The target is UPF0225 protein Tgr7_1062.

Target sequence: MNHEPCPCGSGKAYEACCGAYHAGEALPETAEQLMRSRYSAFVRGDADYLLATWHSSTRPASLDLDARVKWLGLKVHAATAGGPGDESGTVSFVARHKIGGRAYRLEETSRFVREAGRWVYVDGDVS

Starting nanobody, numbered sequentially along the chain: QVQLQESGGGLVQPGGSLRLSCAASGTILRKHDIGWYRQAPGKERELVASIILGQGRLYAESVEGRFTISRDNVKNTLYLQMNSLKPEDTAMYYCRDITKNSWGQGTQVTVSS

Folding the sequences together gives this model.
């Protein structure tokens, strides 16, 4: 069994957290769970999961993940709606990574909706 | 054809502020990954800040908390608000439409007393 910490920073083992979503054993019940699972997919280079959880109207035709990116962590600041009974929600977060020894900070308020009963990522509101 | 025109550079004292502008034509900035890069003398060009569609605003940690990237969709213009400027920020600053791999000509920012 894989006991490594989940990249999303939940404090749980990967297998008991985002790994269940990546394996198709469970679906995220909230927008925040989906957002954390997508972050973990970026860390693990799982482009298929990222594309499968992208809203059909905004999904890129292909996704080229840069293996040089070293993810350093995720901090979720807020979530608005996006609960089990909601049809939409937002999640605000900061993530950090390094490329070629240079450190970068990523920030977004991401929008999520249900598509065919599943939470999916739509886009970010970058104000 | 894509044209990107930067403005707003200049000479400023440490601690000062500047706002760079990048007016775009022949492209629609809100539909692309876009950003600001800089190149100091003797150094490689580096990404300073960008707006990445689907992911958000990316900032180099060296400018965190001091620089803010933004876009005006009506004017089709990209901005970089630079506060608390330091001598280390001295560089030629370039606007880039990352999706189209198109560059502006650059605007010089010099921070010195």
């Amino acid at each position: 069994m894989n006991h490594e910490p989940c990249p999303c920073g939940s404090g749980k083992a990967y297998e008991a957290c985002c790994g269940a979503y990546h394996a198709g054993e469970a679906l995220p019940e909230t927008a925040e769970q989906l957002m954390r699972s997508r972050y973990s997919a970026f860390v693990r280079g799982d482009a298929d999961y990222l594309l499968a959880t992208w809203h059909s109207s905004t999904r890129p035709a292909s996704l080229d993940l840069d293996a040089r990116v070293k993810w350093l962590g995720l901090k979720v600041h807020a979530a608005t709606a996006g609960g089990p009974g909601d049809e939409s929600g937002t999640v605000s977060f900061v993530a950090r990574h390094k490329i070629g020894g240079r450190a970068y900070r990523l920030e977004e308020t991401s929008r999520f909706v249900r598509e065919a009963g599943r939470w999916v990522y739509v886009d970010g509101d970058v104000s | 054809q894509v044209q990107l025109q930067e403005s707003g550079g200049g000479l400023v004292q440490p601690g000062g502020s500047l706002r760079l502008s990048c007016a775009a034509s022949g492209t629609i900035l809100r539909k692309h990954d876009i950003g600001w890069y800089r190149q100091a003398p003797g150094k490689e060009r580096e990404l300073v800040a960008s707006i990445i569609l689907g992911q958000g605003r990316l900032y180099a940690e060296s400018v965190e908390g001091r620089f803010t990237i933004s876009r005006d969709n009506v004017k089709n213009t990209l901005y970089l608000q630079m506060n608390s400027l330091k001598p280390e920020d001295t560089a030629m600053y370039y606007c880039r439409d990352i999706t189209k791999n198109s560059w502006g000509q650059g605007t010089q920012v010099t921070v010195s007393s």

All structures are modelled, and every effect on binding is a prediction drawn from them rather than a measurement.

The first design carries I51P+R57F in the binder's CDR2. Both original residues rest against target V126, and R57 forms a backbone-to-backbone hydrogen bond with target E107. With this pair, the target is predicted to be held more weakly. No reliable bound pose emerges, perhaps because proline distorts CDR2, although either substitution could be responsible. The starting sequence remains the parent, the best design so far and the basis for further changes.

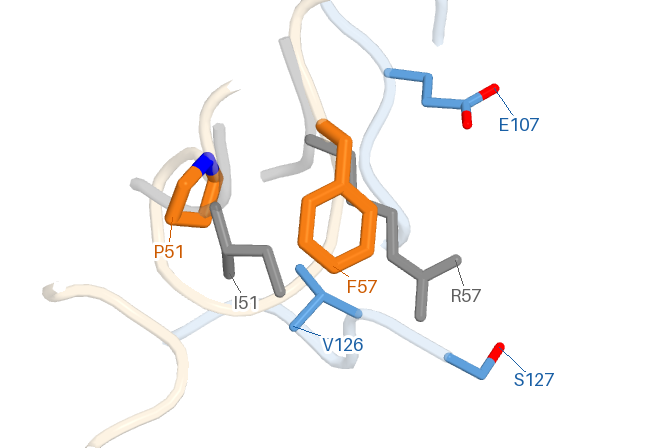
I51P+R57F overlaid on the parent's pose near target E107, V126 and S127, with old side chains gray, new ones orange and target residues blue. Only one of the repeated predictions is pictured each time, with dashes for its possible hydrogen bonds; a bond that most other predictions lack is treated as absent in the text.

In I28N+L58R, binder I28 in CDR1 has no persistent target contact, while L58 in CDR2 lies against target H97, Y104 and L106. In predicted binding, the variant is improved. N28 also makes no lasting contact, and R58 keeps target H97 and Y104 but loses L106. Arginine's long chain and polar tip may suit these polar aromatic rings, though its effect is not separated from that of I28N. Both substitutions enter the parent.

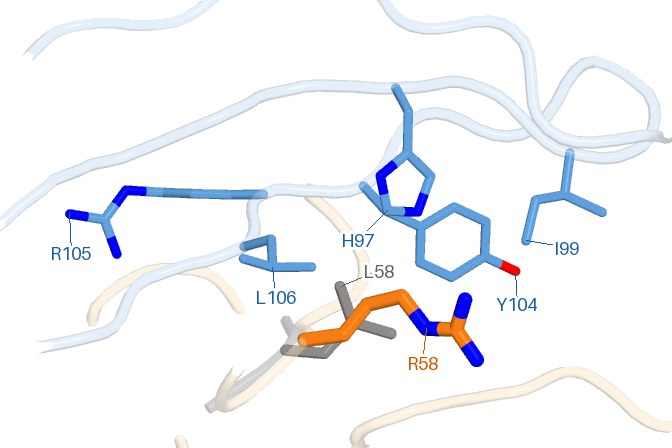
L58R beside target H97, Y104 and L106.

R58F+Y59F replaces that arginine, which touches target H97 and Y104, and its CDR2 neighbour Y59, which pairs with the backbone of target R105 and leans on E107. The expectation is that this greatly weakens binding. The variant cannot be placed with confidence. Both positions lose polar groups, which may matter on a target strand rich in charged residues.

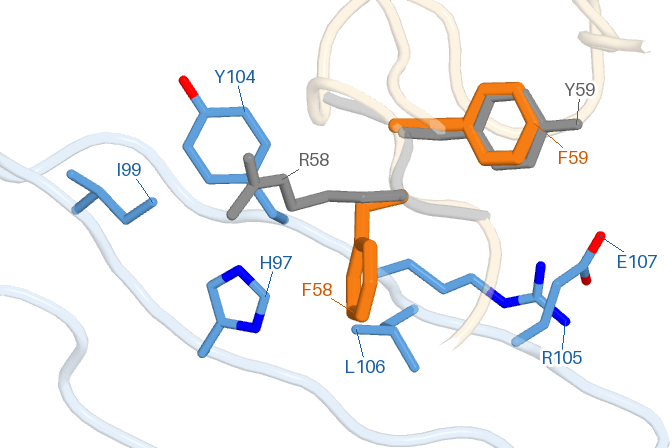
R58F+Y59F superimposed on the parent's pose, with target H97, Y104, R105 and E107.

G56A+Y59W enlarges two CDR2 residues. The backbone of G56 hydrogen-bonds to target E108, and that of Y59 to target R105. In the calculations, the pair weakens binding substantially. No dependable complex results. Added bulk or lost glycine flexibility could disturb the close approach that these bonds require.

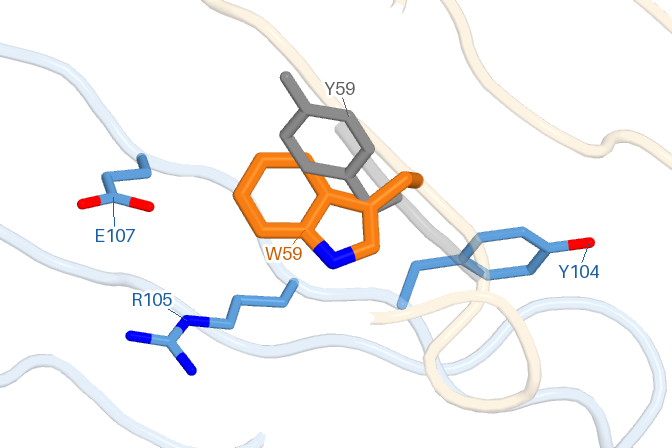
Y59W near target Y104, R105 and E107.

L53S changes a CDR2 leucine that only grazes target W54. The binding prediction is a large loss, with no well-defined pose. So light a contact does not explain the size of the effect; the leucine may also help to shape its own loop.

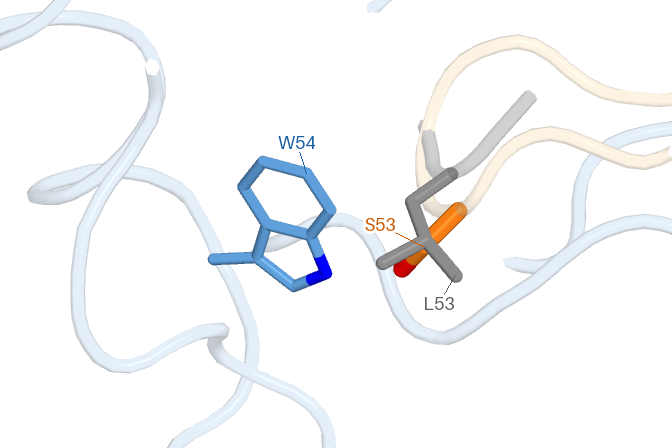
L53S next to target W54.

R57M+R58M removes two positive charges from CDR2. In the parent, R57 pairs with the backbone of target E107 and forms a salt bridge with target D125, while R58 contacts target H97 and Y104. With these substitutions, recognition of the target is expected to deteriorate sharply. The binder's placement becomes uncertain. Methionine offers a long, flexible chain but no salt bridge, so lost polar interactions at either position are a plausible cause.

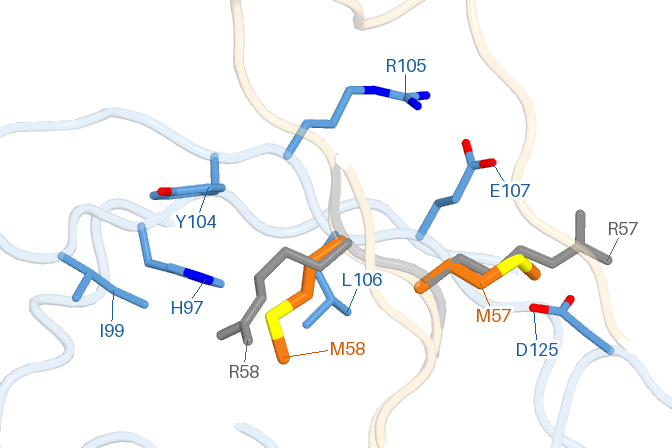
R57M+R58M laid over the parent's pose, with target H97, Y104, E107 and D125.

R58E reverses the charge of the binder residue lying on target H97 and Y104. Should it be adopted, the target is predicted to be held far more weakly. No trustworthy pose is found. Since uncharged leucine supports a pose here, the difficulty probably lies in placing a short, negative side chain against these rings, beyond simply losing a positive charge.

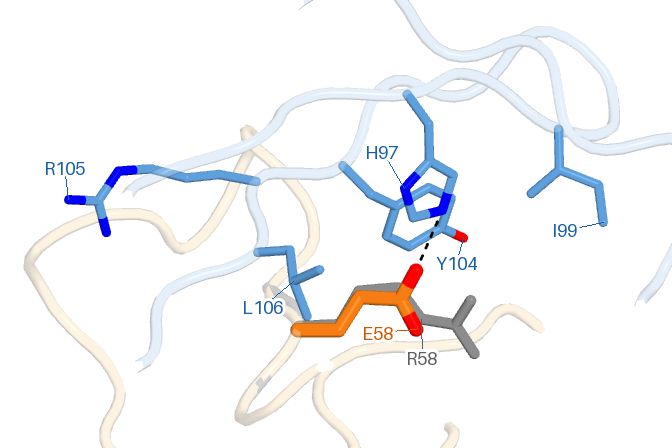
R58E with target H97, I99, Y104 and L106.

Q55M alters a CDR2 glutamine that sits against target F42, W71 and L106. In modelled binding, the variant is greatly improved. M55 retains those contacts and adds target Y39 and F93, in a largely aromatic pocket formed by helix and strand residues. A flexible, nonpolar side chain likely fills it better than an amide, which is costly to remove from water. Elsewhere, binder L47 gains a backbone hydrogen bond to target Y104, binder R58 reaches target L106, and binder Y59 loses its contact with target E107. Q55M is carried forward.

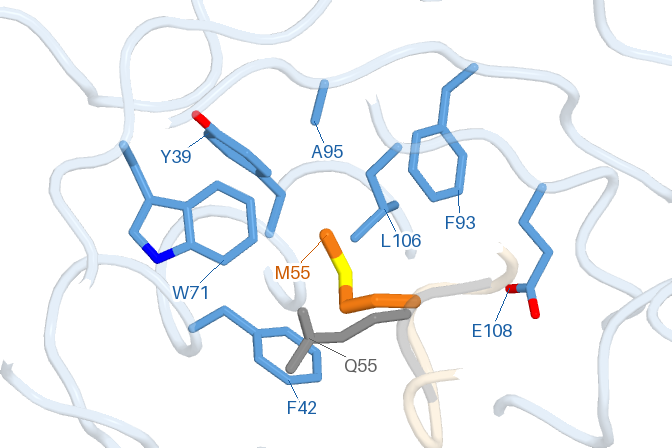
Q55M among target Y39, F42, W71, F93 and L106.

G54I+Y59D changes CDR2 residue G54, which lightly brushes target R38, F42, W54, E108 and Y121, along with Y59, the backbone partner of target R105. The pair is expected to weaken binding severely. The model settles on no reliable arrangement. A branched side chain may crowd the space around the glycine, or aspartate may be repelled by nearby target E107.

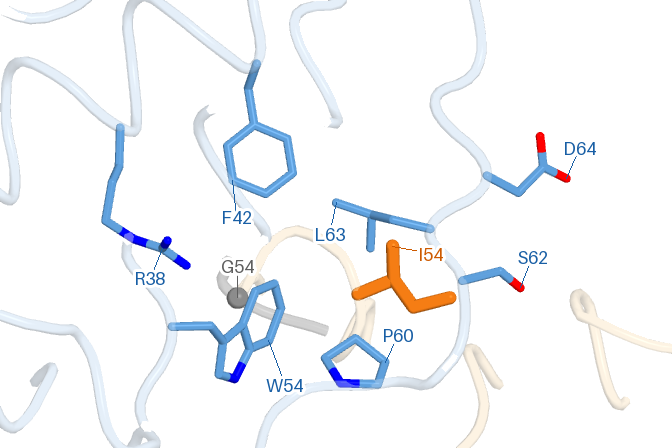
G54I overlaid on the parent's pose near target R38, F42, W54 and P60.

G56R+R58Y replaces the glycine bonded to target E108 and the arginine that now hydrogen-bonds to target H97 while contacting Y104 and L106. The calculations predict much weaker binding. No convincing pose remains. Arginine may be too large for binder position 56, and tyrosine may not reproduce the interactions at 58.

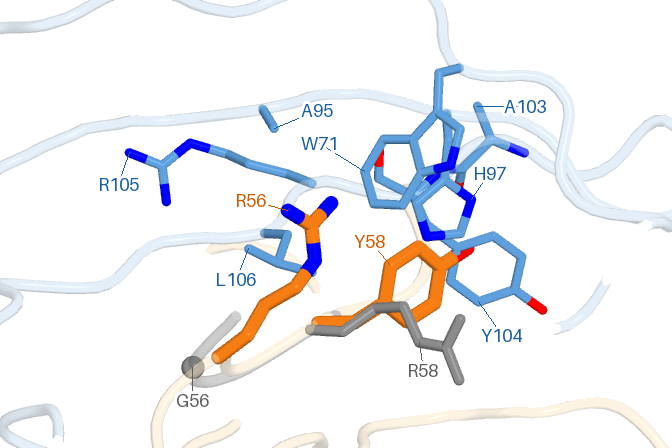
G56R+R58Y set on the parent's pose, with target W71, H97, Y104 and L106.

In G56L+R57N, the original binder residues bond through their backbones to target E108 and E107, respectively, and R57 also touches target V126. The predicted effect on binding is a heavy loss. The bound geometry is unresolved. Although both new residues keep their backbone bonding groups, their side chains may pull this segment out of alignment with the target strand.

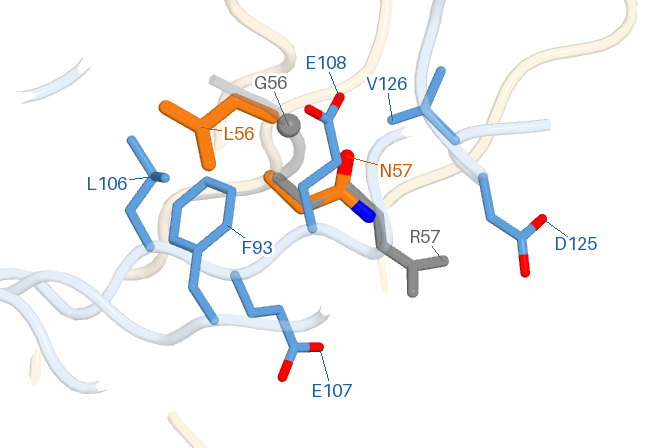
G56L+R57N superimposed on the parent's pose beside target L106, E107, E108 and V126.

G54I+R57P alters the lightly contacting binder G54 together with R57, the backbone partner of target E107. Should both be made, modelled recognition of the target deteriorates greatly. The variant has no dependable placement. Proline lacks a backbone amide hydrogen and fits poorly in paired strands, but G54I could also account for the loss.

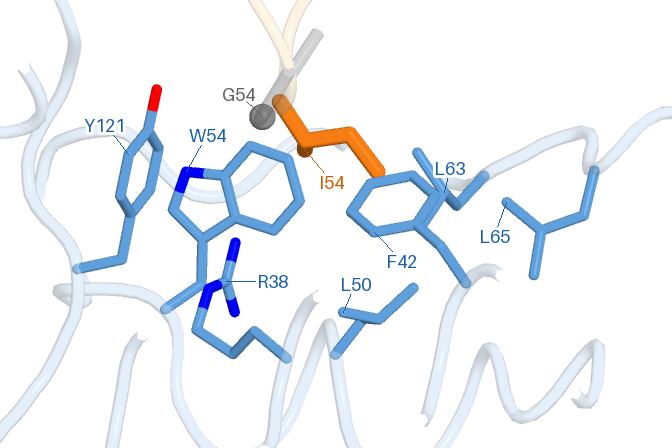
G54I laid over the parent's pose, with target R38, F42, W54 and Y121.

G54H+M55F puts rings at adjacent CDR2 positions, where G54 skims the target and M55 occupies its aromatic pocket. With this pair, the target is expected to be held much more loosely. No pose is well supported. Rigid phenylalanine may fit the pocket less readily than methionine, or histidine may lack room at the glycine site.

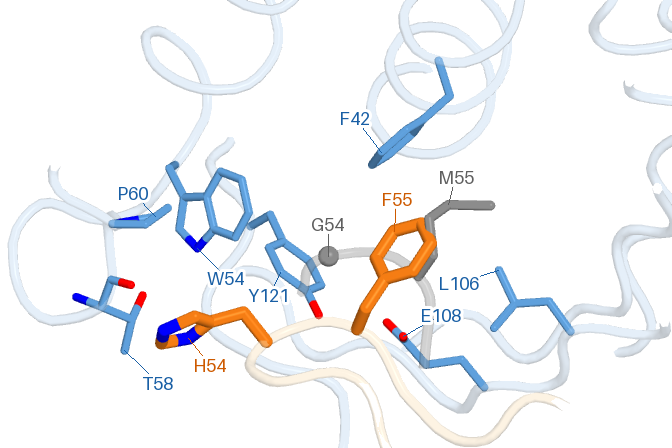
G54H+M55F near target F42, W54, L106 and Y121.

G56W exchanges the binder glycine bonded to target E108 for the largest side chain. In predicted binding, the variant is severely impaired. W56 contacts target Y39, F42, W71, F93, A95 and L106, essentially the pocket that M55 fills in the parent, and M55 now meets target E108. Binder L53 shifts from target W54 to F42 and L65. In the framework, E46 loses its packing against target R102, and L47 its hydrogen bond to target Y104. Burying the tryptophan appears to displace the loop at the expense of the wider interface.

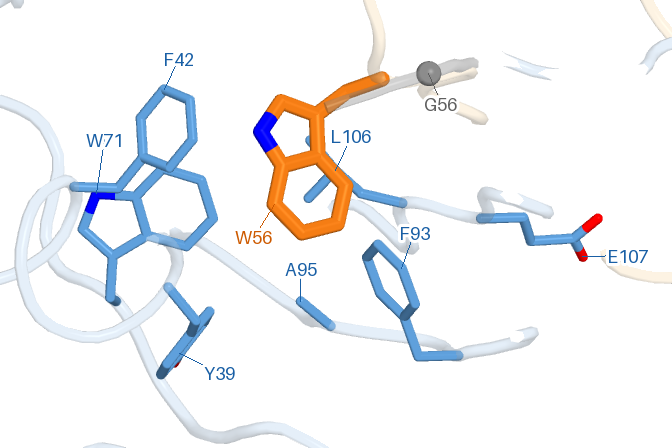
G56W among target Y39, F42, W71, F93 and L106.

G56R alone places a long, charged side chain on the same backbone partner of target E108. The expectation is that binding weakens greatly. No reliable complex forms in the model, despite the possible attraction to that glutamate. Together with G56W, this suggests that the position depends on glycine's small size or backbone freedom.

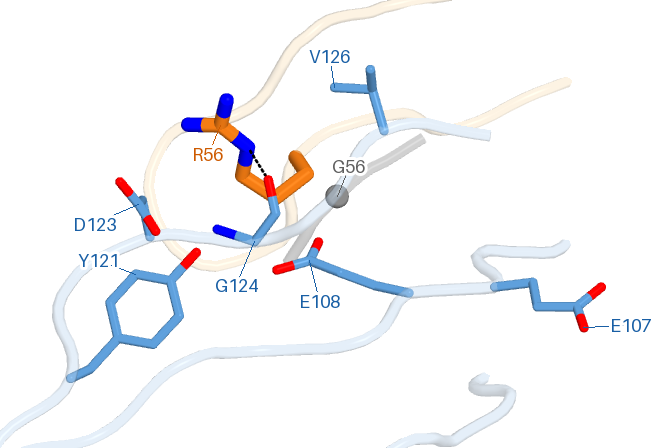
G56R with target E107, E108, Y121 and D123.

G56R+R57H combines that substitution with a change to binder R57, which bonds to target E107 and rests on V126. The pair is computed to bind far more weakly than the parent. Its pose is again uncertain. G56R alone suffices for such a loss, so little can be inferred about the histidine.

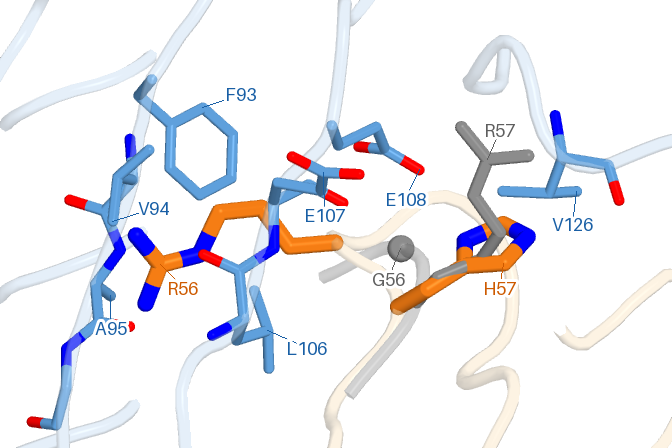
G56R+R57H overlaid on the parent's pose near target F93, L106, E107, E108 and V126.

M55H replaces the binder methionine surrounded by target Y39, F42, W71, F93 and L106. The binding prediction is a large loss. H55 keeps target F42, W71 and L106 but misses Y39 and F93, as glutamine does. Binder L53 loses target P60, and binder R58 loses its hydrogen bond to target H97 and its contact with L106, although framework E61 gains contact with target Y104. The comparison suggests that the pocket prefers a flexible, nonpolar occupant.

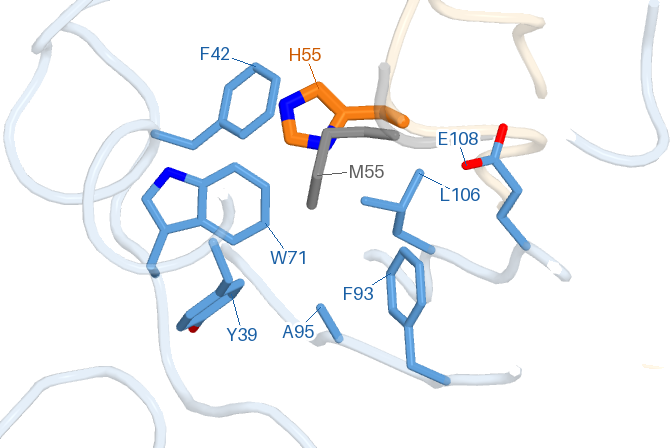
M55H among target Y39, F42, W71, F93 and L106.

R30K+Y59L changes R30 in CDR1, which has no stable target contact, and Y59 in CDR2, which pairs with the backbone of target R105. With these substitutions, recognition of the target is predicted to improve. K30 likewise makes no lasting contact, and L59 preserves the backbone bond. The contacts do not explain the gain, and neither substitution can be credited alone. Both join the parent.

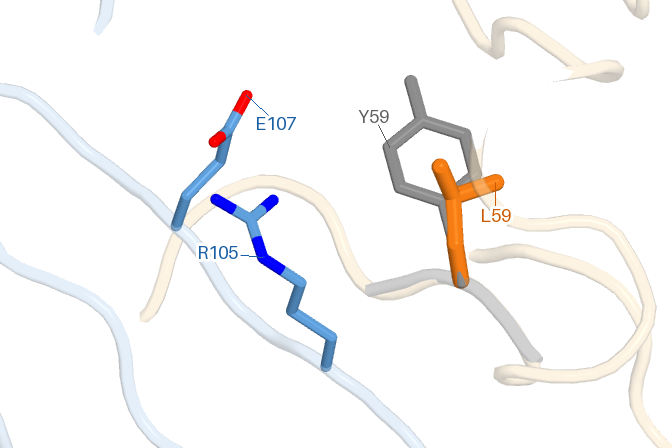
Y59L beside target R105 and E107.

R58K keeps the positive charge of the binder residue that hydrogen-bonds to target H97 and lies against H97, Y104 and L106. Should it be adopted, the target is predicted to be held far more weakly. K58 makes the same contacts, so these do not account for the loss. Arginine's flat guanidinium group may lie against the rings better than lysine's compact amine.

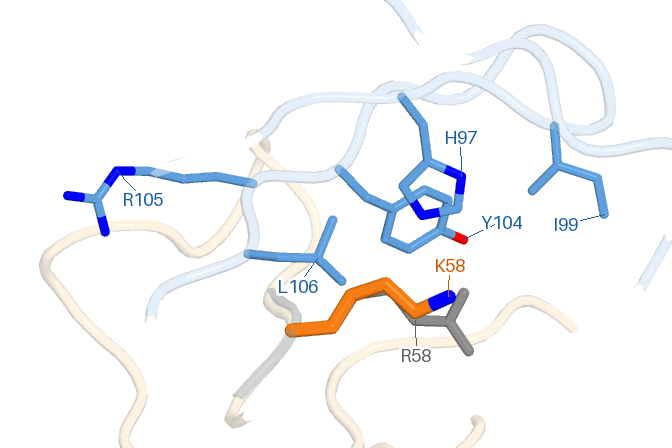
R58K with target H97, Y104 and L106.

The best design overall is I28N+R30K+Q55M+L58R+Y59L, which is predicted to bind far better than the starting nanobody.

Final sequence: QVQLQESGGGLVQPGGSLRLSCAASGTNLKKHDIGWYRQAPGKERELVASIILGMGRRLAESVEGRFTISRDNVKNTLYLQMNSLKPEDTAMYYCRDITKNSWGQGTQVTVSS

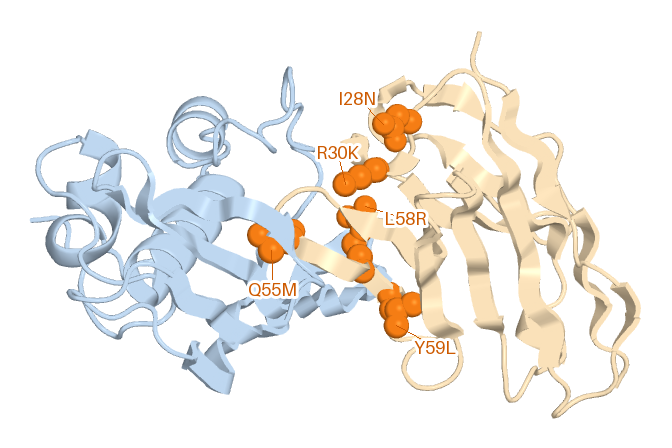
The whole final complex, with the target pale blue, the binder pale orange and side chains that differ from the start as orange spheres.

The predictions favor a binder whose CDR2 runs along the target strand from A103 to E108. The backbones of binder G56, R57, L59 and framework E61 bond to target E108, E107, R105 and A103, respectively. The clearest side-chain preferences are flexible, nonpolar methionine at binder position 55, for the pocket of target Y39, F42, W71, F93 and L106, and arginine at 58, against target H97 and Y104. Glycine is favored at 56 and leucine at 53, where it meets target W54 and P60. Position 59 accepts leucine or tyrosine.

Framework contacts, which no design varies, complete the modelled interface. Binder L47 and A60 rest on target Y104, while acidic residues form salt bridges: E46 with target R102, E61 with target R96, and E64 with target R96 and R105.

In the binder, the predictions argue against serine at 53, polar glutamine or histidine at 55, bulky residues at 56, and glutamate or even lysine at 58. G54 and R57 are also best retained, with less certainty, because their replacements appear only alongside other substitutions.